Client: An arginine on one helix of my target, the mRNA interferase YafQ from Lentilactobacillus, faces a cluster of acidic residues on my 94-residue minibinder.

The target is: MIRKRTKHFDHSLKKLIKMHYPVELIRIVLNAIDDQDEQLLKKAHDHALKNNWKGYRAFHPGRLAKANHHVLDNWVVIYTIDEDAIVLTLIDTGSHNIF

The starting binder is: MKPVSQMTKKELREEYGEEAAKLVGSINERARDVNDPEKEVTIDQIEDAIWAAEVLVDYLKDDVEETGSKSYKRQLKAAKELLKAYKARRKKAQ

Computed backbone of the complex, before any changes:
């Protein structure tokens, strides 16, 4: 899929880079989405969002980290895929408070 | 001149300022293996480093355009040099 990012996502990601988050894990999950790696996507808890976020999806890249760190468990990435599954757009990232 | 990917946080701070040292230093720490020319790395490890640097460049371009800040210009210069170093590493690995 073609990968796009919102300005808000990039702003949020810059904060996480400063905080030494393992941001490369995001790319690993995005590759798993392209490859339909169901096992990795289940581990990252990739899922559809509900209610006010209906039509969006989220995953938790921190669950792929080798060290189980509770701070990273709250780390979420929000994204959408268009109806034709051509474009994936990264919407936001951060702690659960971004909802 | 010494590549940004080879600079310490102290060198980054002296050359590009404190914020650039935090941003670029964080990527350098996470991409330690990619920064070592003697270390064998996968293409995916190099692409991970490139991806992080590209996000910084894109965001910092907007910051510079909006503010004209000398601090953001220094950060952007450091991020661009970092991206250049990782792209050169990718070319060598191909």
């Amino acid at each position: 899929m073609i990968r796009k990012r919102t300005k808000h996502f990039d702003h949020s990601l810059k904060k996480l880079i400063k905080m030494h988050y393992p941001v490369e894990l995001i790319r690993i999950v995005l590759n798993a989405i392209d490859d339909q790696d169901e096992q990795l996507l289940k581990k990252a808890h990739d899922h559809a969002l509900k209610n006010n976020w209906k039509g969006y999806r989220a995953f938790h890249p921190g669950r792929l980290a080798k060290a189980n760190h509770h701070v990273l468990d709250n780390w979420v990435v929000i994204y959408t895929i268009d109806e034709d599954a051509i474009v994936l757009t990264l919407i936001d990232t951060g702690s659960h408070n971004i909802f | 001149m010494k590549p940004v990917s080879q600079m310490t946080k102290k060198e980054l701070r002296e050359e590009y300022g404190e914020e650039a040292a935090k941003l670029v230093g964080s990527i350098n720490e996470r991409a330690r293996d990619v920064n070592d020319p003697e270390k064998e790395v996968t293409i995916d490890q190099i692409e991970d480093a490139i991806w992080a640097a590209e996000v910084l460049v894109d965001y910092l371009k907007d910051d510079v355009e909006e503010t004209g800040s000398k601090s953001y210009k220094r950060q952007l210069k450091a991020a661009k040099e970092l991206l250049k170093a990782y792209k050169a590493r990718r070319k060598k690995a191909q």

Consultant: That is target R27, which meets D44, E47, D48 and W51 on binder helix 3. Binder helix 2 lies against the target stretch from K14 to E24. Every structure and binding change here is a computed prediction, not an observation.

Client: What does R30E do, on binder helix 2?

Consultant: Computed binding goes down. R30 forms a salt bridge with target E24, hydrogen-bonds to the Y21 backbone and rests against Y21 and P22. The variant has no reliable pose, but glutamate plausibly repels E24.

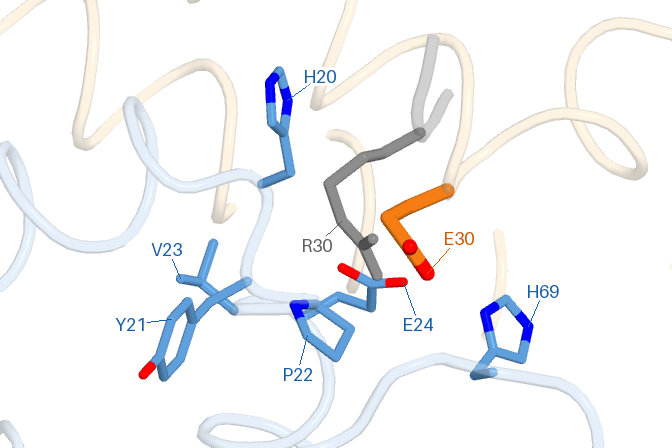
R30E near target Y21, P22 and E24, with the old side chain gray, the new one orange and target residues blue. Only one of the repeated predictions is pictured each time, with dashes for its possible hydrogen bonds; the discussion ignores those that don't recur across predictions.

Client: And L23Y, on the same helix?

Consultant: It is expected to hurt. Leucine lies against target K14 and K18, whose long stems offer a nonpolar surface. Tyrosine may be too bulky there, though the variant cannot be placed with confidence.

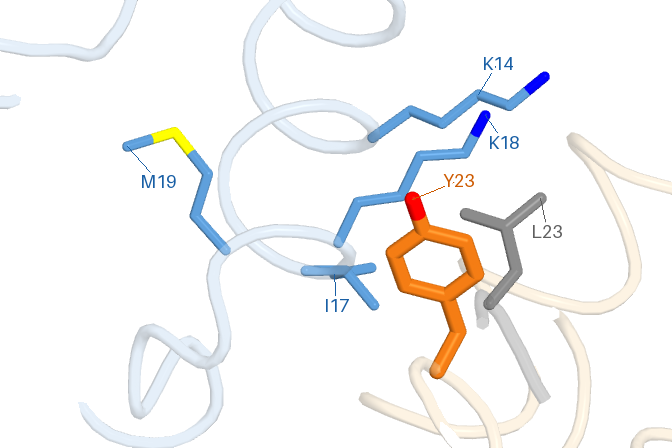
L23Y beside target K14, I17 and K18.

Client: What about R30F with D48Q and L56W on helix 3?

Consultant: Together they are predicted to destabilize the complex. They remove the charges that pair with target E24 and R27, and enlarge a leucine touching I17. No dependable pose emerges, and no single mutation can be blamed.

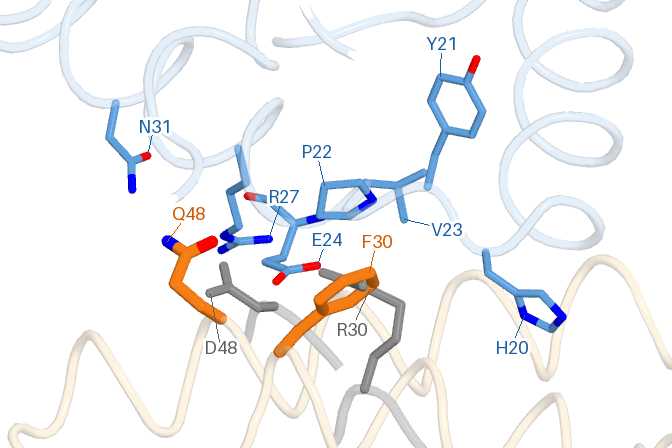
R30F and D48Q near target Y21, P22, E24 and R27.

Client: D48F alone?

Consultant: Computed binding goes up, making this the running best. Phenylalanine gives up the salt bridge to target R27 and lies across V23, E24 and R27. Binder D44 gains a hydrogen bond to target N31, while binder R30 loses its packing against Y21. Removing a negative charge beside E24 may be the benefit.

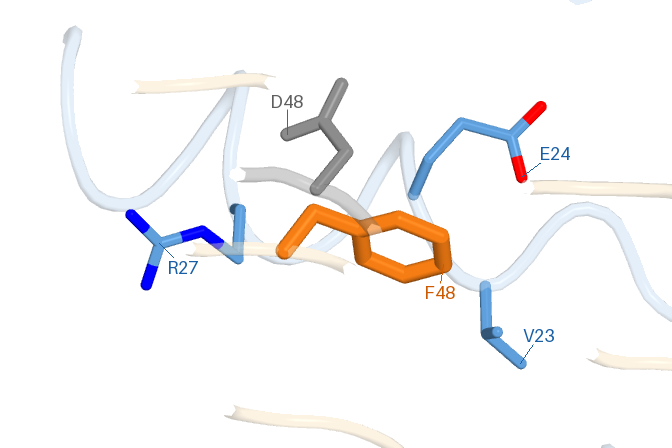
D48F with target V23, E24 and R27.

Client: With that kept, how does V55L on helix 3 fare?

Consultant: Computed binding drops sharply. Valine touches target R5, D10 and L13. The leucine variant has no trustworthy pose, so contacts cannot explain the loss.

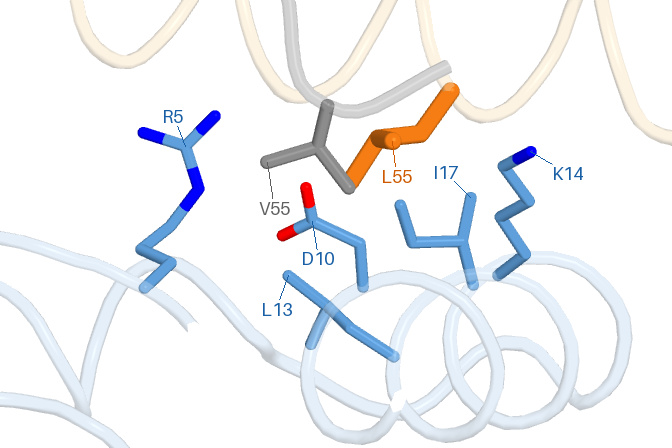
V55L near target R5, D10 and L13.

Client: A52S, one turn earlier?

Consultant: It is expected to hurt badly. A52 has no steady contact with the target and the variant's placement is uncertain, leaving the cause unclear.

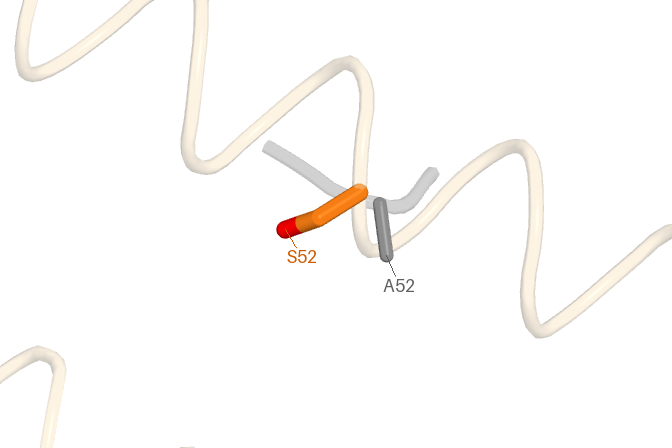
A52S, with no target residue close enough to draw.

Client: K39A, in a binder loop?

Consultant: That is predicted to destabilize the complex greatly. K39 makes no lasting target contact, yet the variant lacks a reliable pose. The interface offers no explanation.

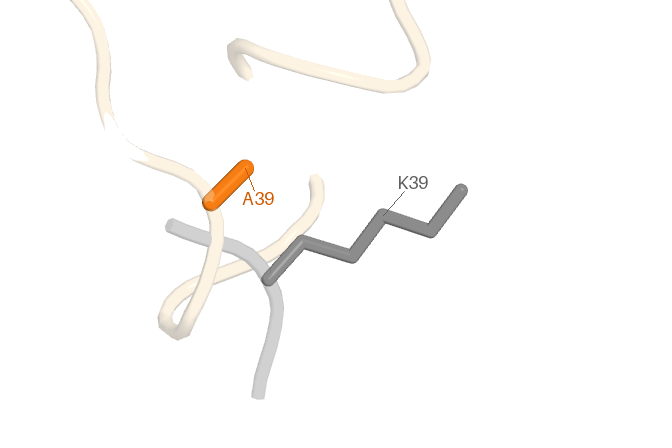
K39A, with no target residue within drawing range.

Client: What about V55Y?

Consultant: Computed binding goes down. Tyrosine keeps valine's partners, reaches target I17 and hydrogen-bonds to the backbone of D10 and K14. However, binder W51 loses target F9 and L13, and binder D44 loses N31. The large ring seems to gain contacts at other residues' expense.

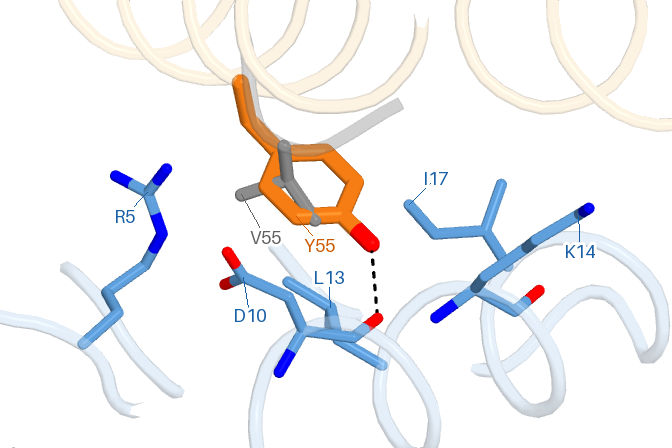
V55Y among target R5, D10, L13, K14 and I17.

Client: E47W, on helix 3?

Consultant: A large fall in binding is predicted. E47 only grazes target R27, and the variant has no convincing pose. Added bulk or lost negative charge near that arginine could be responsible.

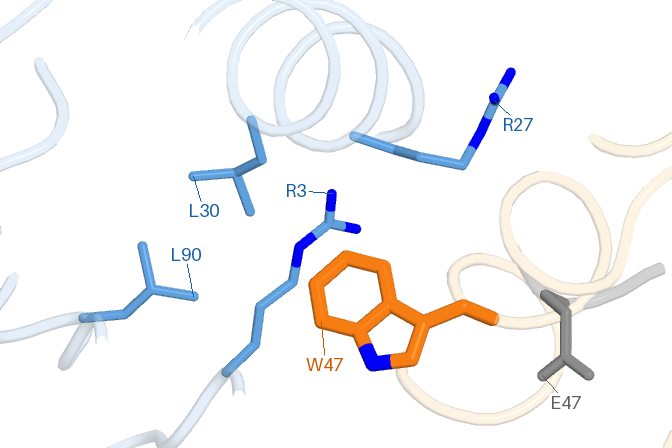
E47W near target R3, R27, L30 and L90.

Client: Suppose L23E, V55N and D62Y come together?

Consultant: They are expected to hurt severely. Two nonpolar contact residues turn polar, and position 62 on helix 3 loses the charge that pairs with target K7. The pose is unresolved, and their effects cannot be separated.

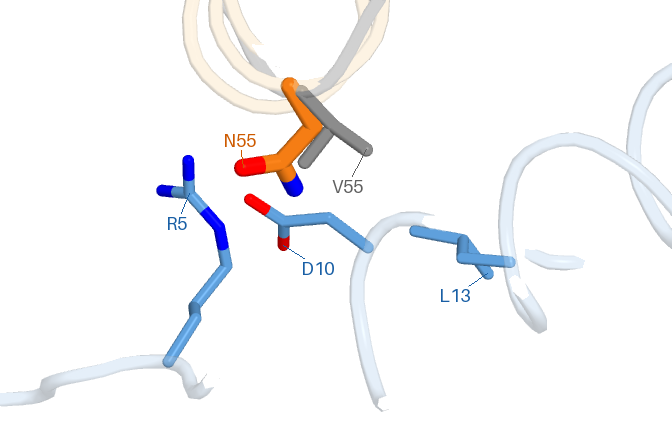
V55N near target R5, D10 and L13, with the variant laid onto the earlier design's pose.

Client: And S5N, in a loop, with A52S and Y59I on helix 3?

Consultant: Computed binding goes up, and all three join D48F in the running best. Positions 5 and 52 have no steady target contact before or after. Isoleucine keeps tyrosine's contacts with target D10 and K14 but loses H11, hydrogen bond included. Binder W51, V55 and L56 also lose target F9, D10 and K14, respectively. These losses don't explain the gain, and no one mutation earns the credit, especially as A52S alone is expected to hurt.

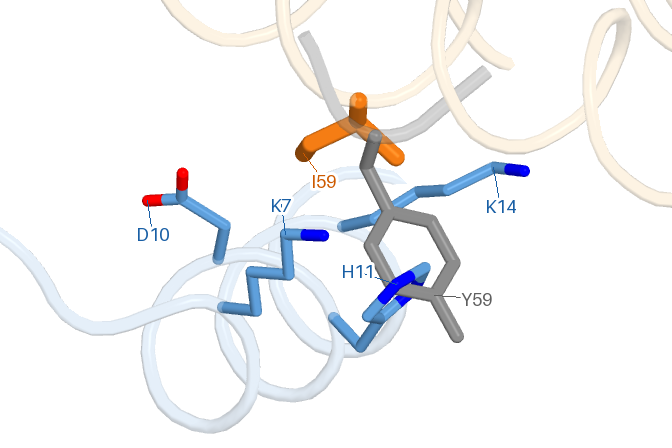
Y59I beside target D10, H11 and K14.

Client: What does R30K do?

Consultant: It is predicted to destabilize the complex strongly. Arginine touches target P22 and pairs with E24, whereas lysine rests only on H20. Binder D62 also comes near the like-charged target D10. Positive charge alone seems insufficient without arginine's reach and broad tip.

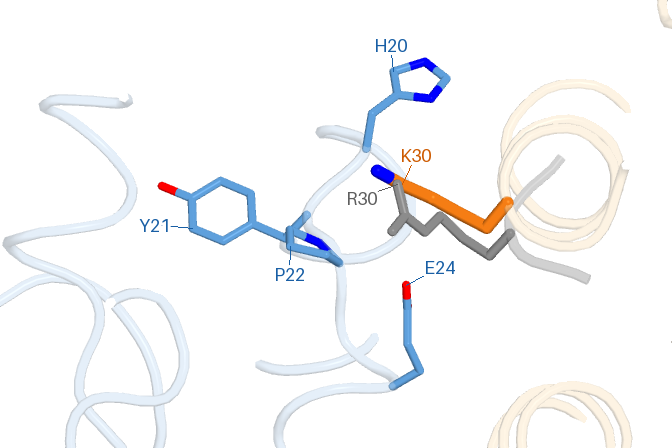
R30K with target H20, P22 and E24.

Client: How about V55L on the current running best?

Consultant: Computed binding rises sharply, and the mutation is kept. Leucine touches target R5 and L13, as valine does. Binder K22 gains contact with target K18, binder W51 gains E24, and target R5 switches its salt bridge from binder D58 to D62. The same mutation fares badly before S5N, A52S and Y59I, so those changes may alter how leucine fits.

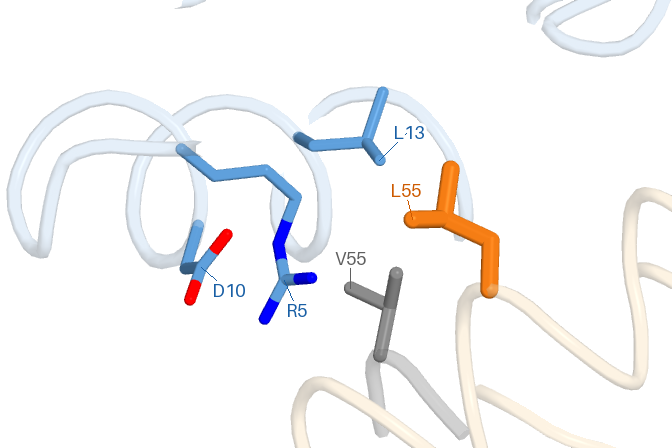
V55L beside target R5, D10 and L13.

Client: And F48N?

Consultant: It is predicted to stabilize the complex and becomes the running best. Phenylalanine lies against target E24, R27 and I28, while asparagine keeps E24 and hydrogen-bonds to R27. Binder D44 gains a salt bridge to that arginine, and binder I27 meets target I17. A neutral amide may suit this spot by engaging the arginine without repelling E24.

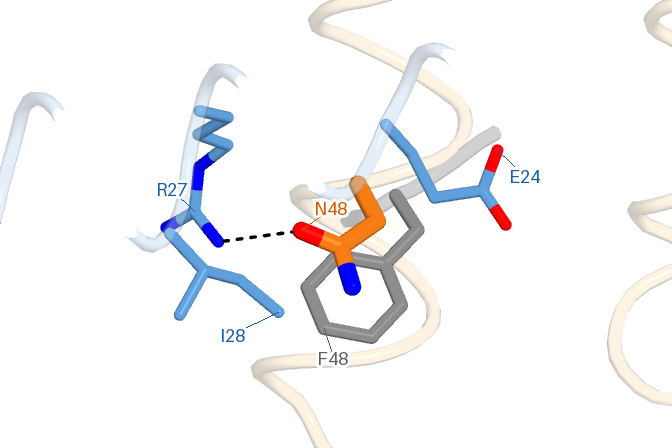
F48N with target E24, R27 and I28.

Client: D44E, a turn earlier on helix 3?

Consultant: Computed binding is about unchanged, so D44 stays. Either acid pairs with target R27, suggesting some tolerance for length. Binder K9 gains a hydrogen bond to target H20, while binder I27 loses I17.

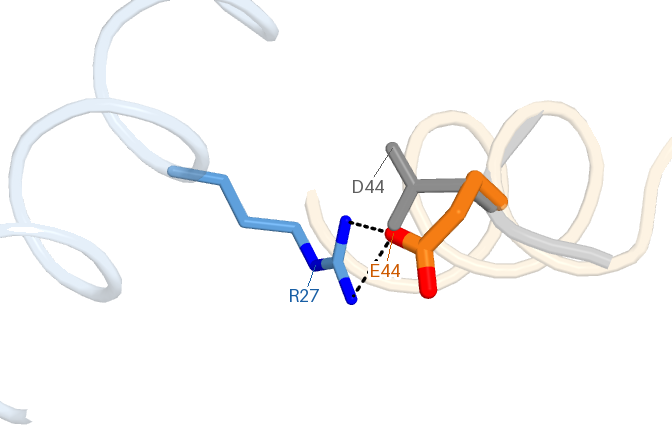
D44E beside target R27.

Client: I59N?

Consultant: It is expected to hurt. Isoleucine sits against target D10 and K14; asparagine touches K14 and I17 and hydrogen-bonds to the K14 backbone. The pose shifts, breaking binder E19's salt bridge to target K18 and taking binder L23 off K14 and I17. New contacts with target H20 and R27 apparently don't compensate.

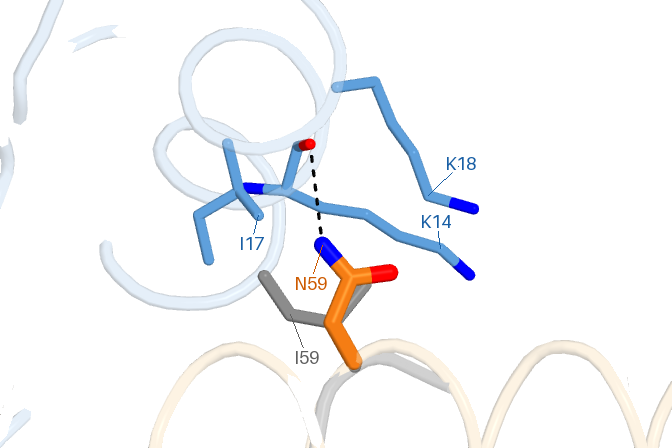
I59N near target K14, I17 and K18, with the old binder laid onto the new pose.

Client: What happens with L55W?

Consultant: Computed binding goes down steeply. Tryptophan keeps target R5 and L13 and adds F9 and L90, and binder D58 pairs with R5 again. Those gains don't explain the fall, though so large a ring may fit with strain.

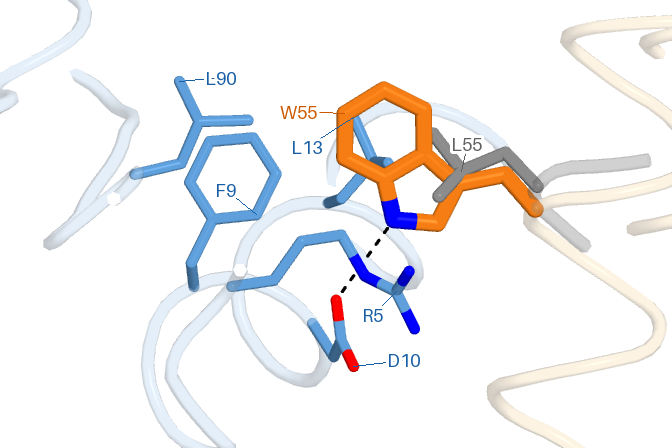
L55W among target R5, F9, L13 and L90.

Client: And I59Q?

Consultant: This is predicted to destabilize the complex. Glutamine keeps target K14 and trades packing against D10 for a hydrogen bond to its backbone. Contacts appear elsewhere with target H20, R27 and N31, but binder E19 loses K18, and binder L23 loses K14 and K18. As with asparagine, a polar amide here seems to loosen helix 2's hold on those lysines.

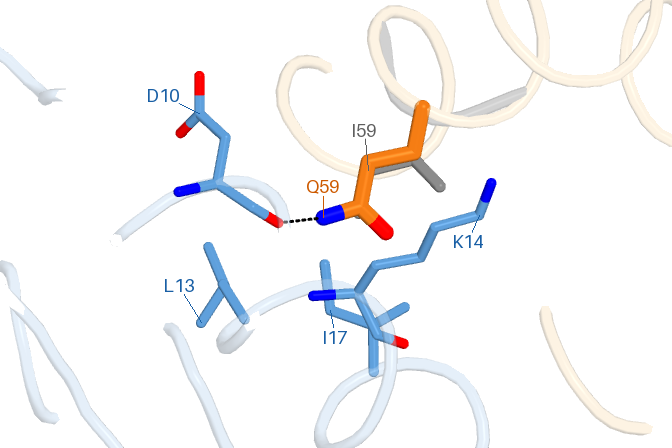
I59Q near target D10 and K14, with the old binder laid onto the new pose.

Client: What about L23D and S26Y on helix 2, with N48G?

Consultant: The set is expected to hurt greatly. Aspartate pairs with target K18 but loses leucine's contacts with K14 and I17. Tyrosine trades serine's hydrogen bonds to target H20 and the I17 backbone for one to the H20 backbone, lying against H20 and Y21. Glycine scarcely reaches target E24 and R27, and binder I27 also leaves I17. Uncovering I17 may matter, but no mutation is isolated.

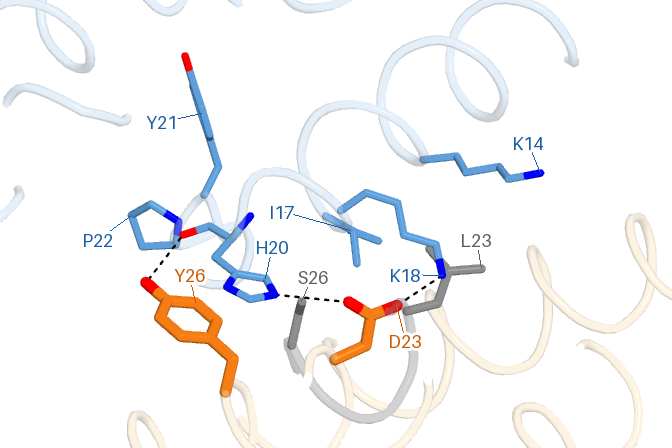
S26Y and L23D near target K14, I17, K18, H20 and Y21.

Client: Which design is best overall?

Consultant: The one carrying S5N, D48N, A52S, V55L and Y59I. It has a confidently modelled interface and far better predicted binding than the start.

Its sequence is: MKPVNQMTKKELREEYGEEAAKLVGSINERARDVNDPEKEVTIDQIENAIWSAELLVDILKDDVEETGSKSYKRQLKAAKELLKAYKARRKKAQ

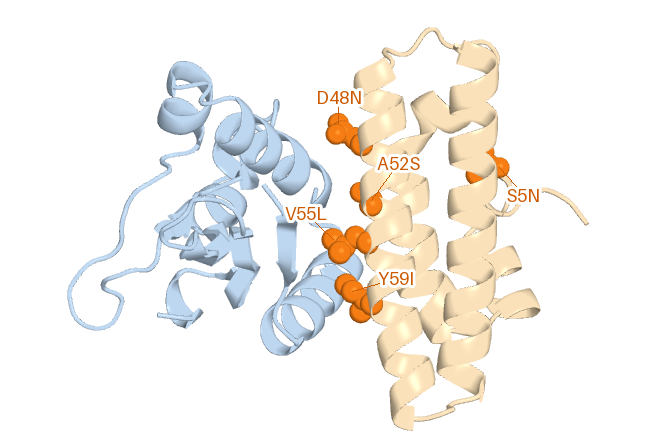
The whole final complex, with the target pale blue, the binder pale orange and side chains that differ from the start as orange spheres.

Client: So what does this target want from a binder?

Consultant: The predictions favor nonpolar packing bordered by complementary charges. On binder helix 2, L23 and I27 cover target I17, the small S26 hydrogen-bonds to H20, and R30 reaches E24. On helix 3, they favor an acid at 44 and neutral asparagine at 48 for target R27, leucine at 55 against R5 and L13, and isoleucine at 59 against D10 and K14. Binder W51 lies on target E24, I26 and R27, and binder E19, D63 and E66 pair with target lysines, although no variant tests those positions.

They disfavor replacing binder R30, even with lysine, and placing aromatic rings at 23, 47 or 55 or amides at 59. Extra contacts alone don't ensure better computed binding, and leucine at 55 is favored only alongside the set of mutations at 5, 52 and 59.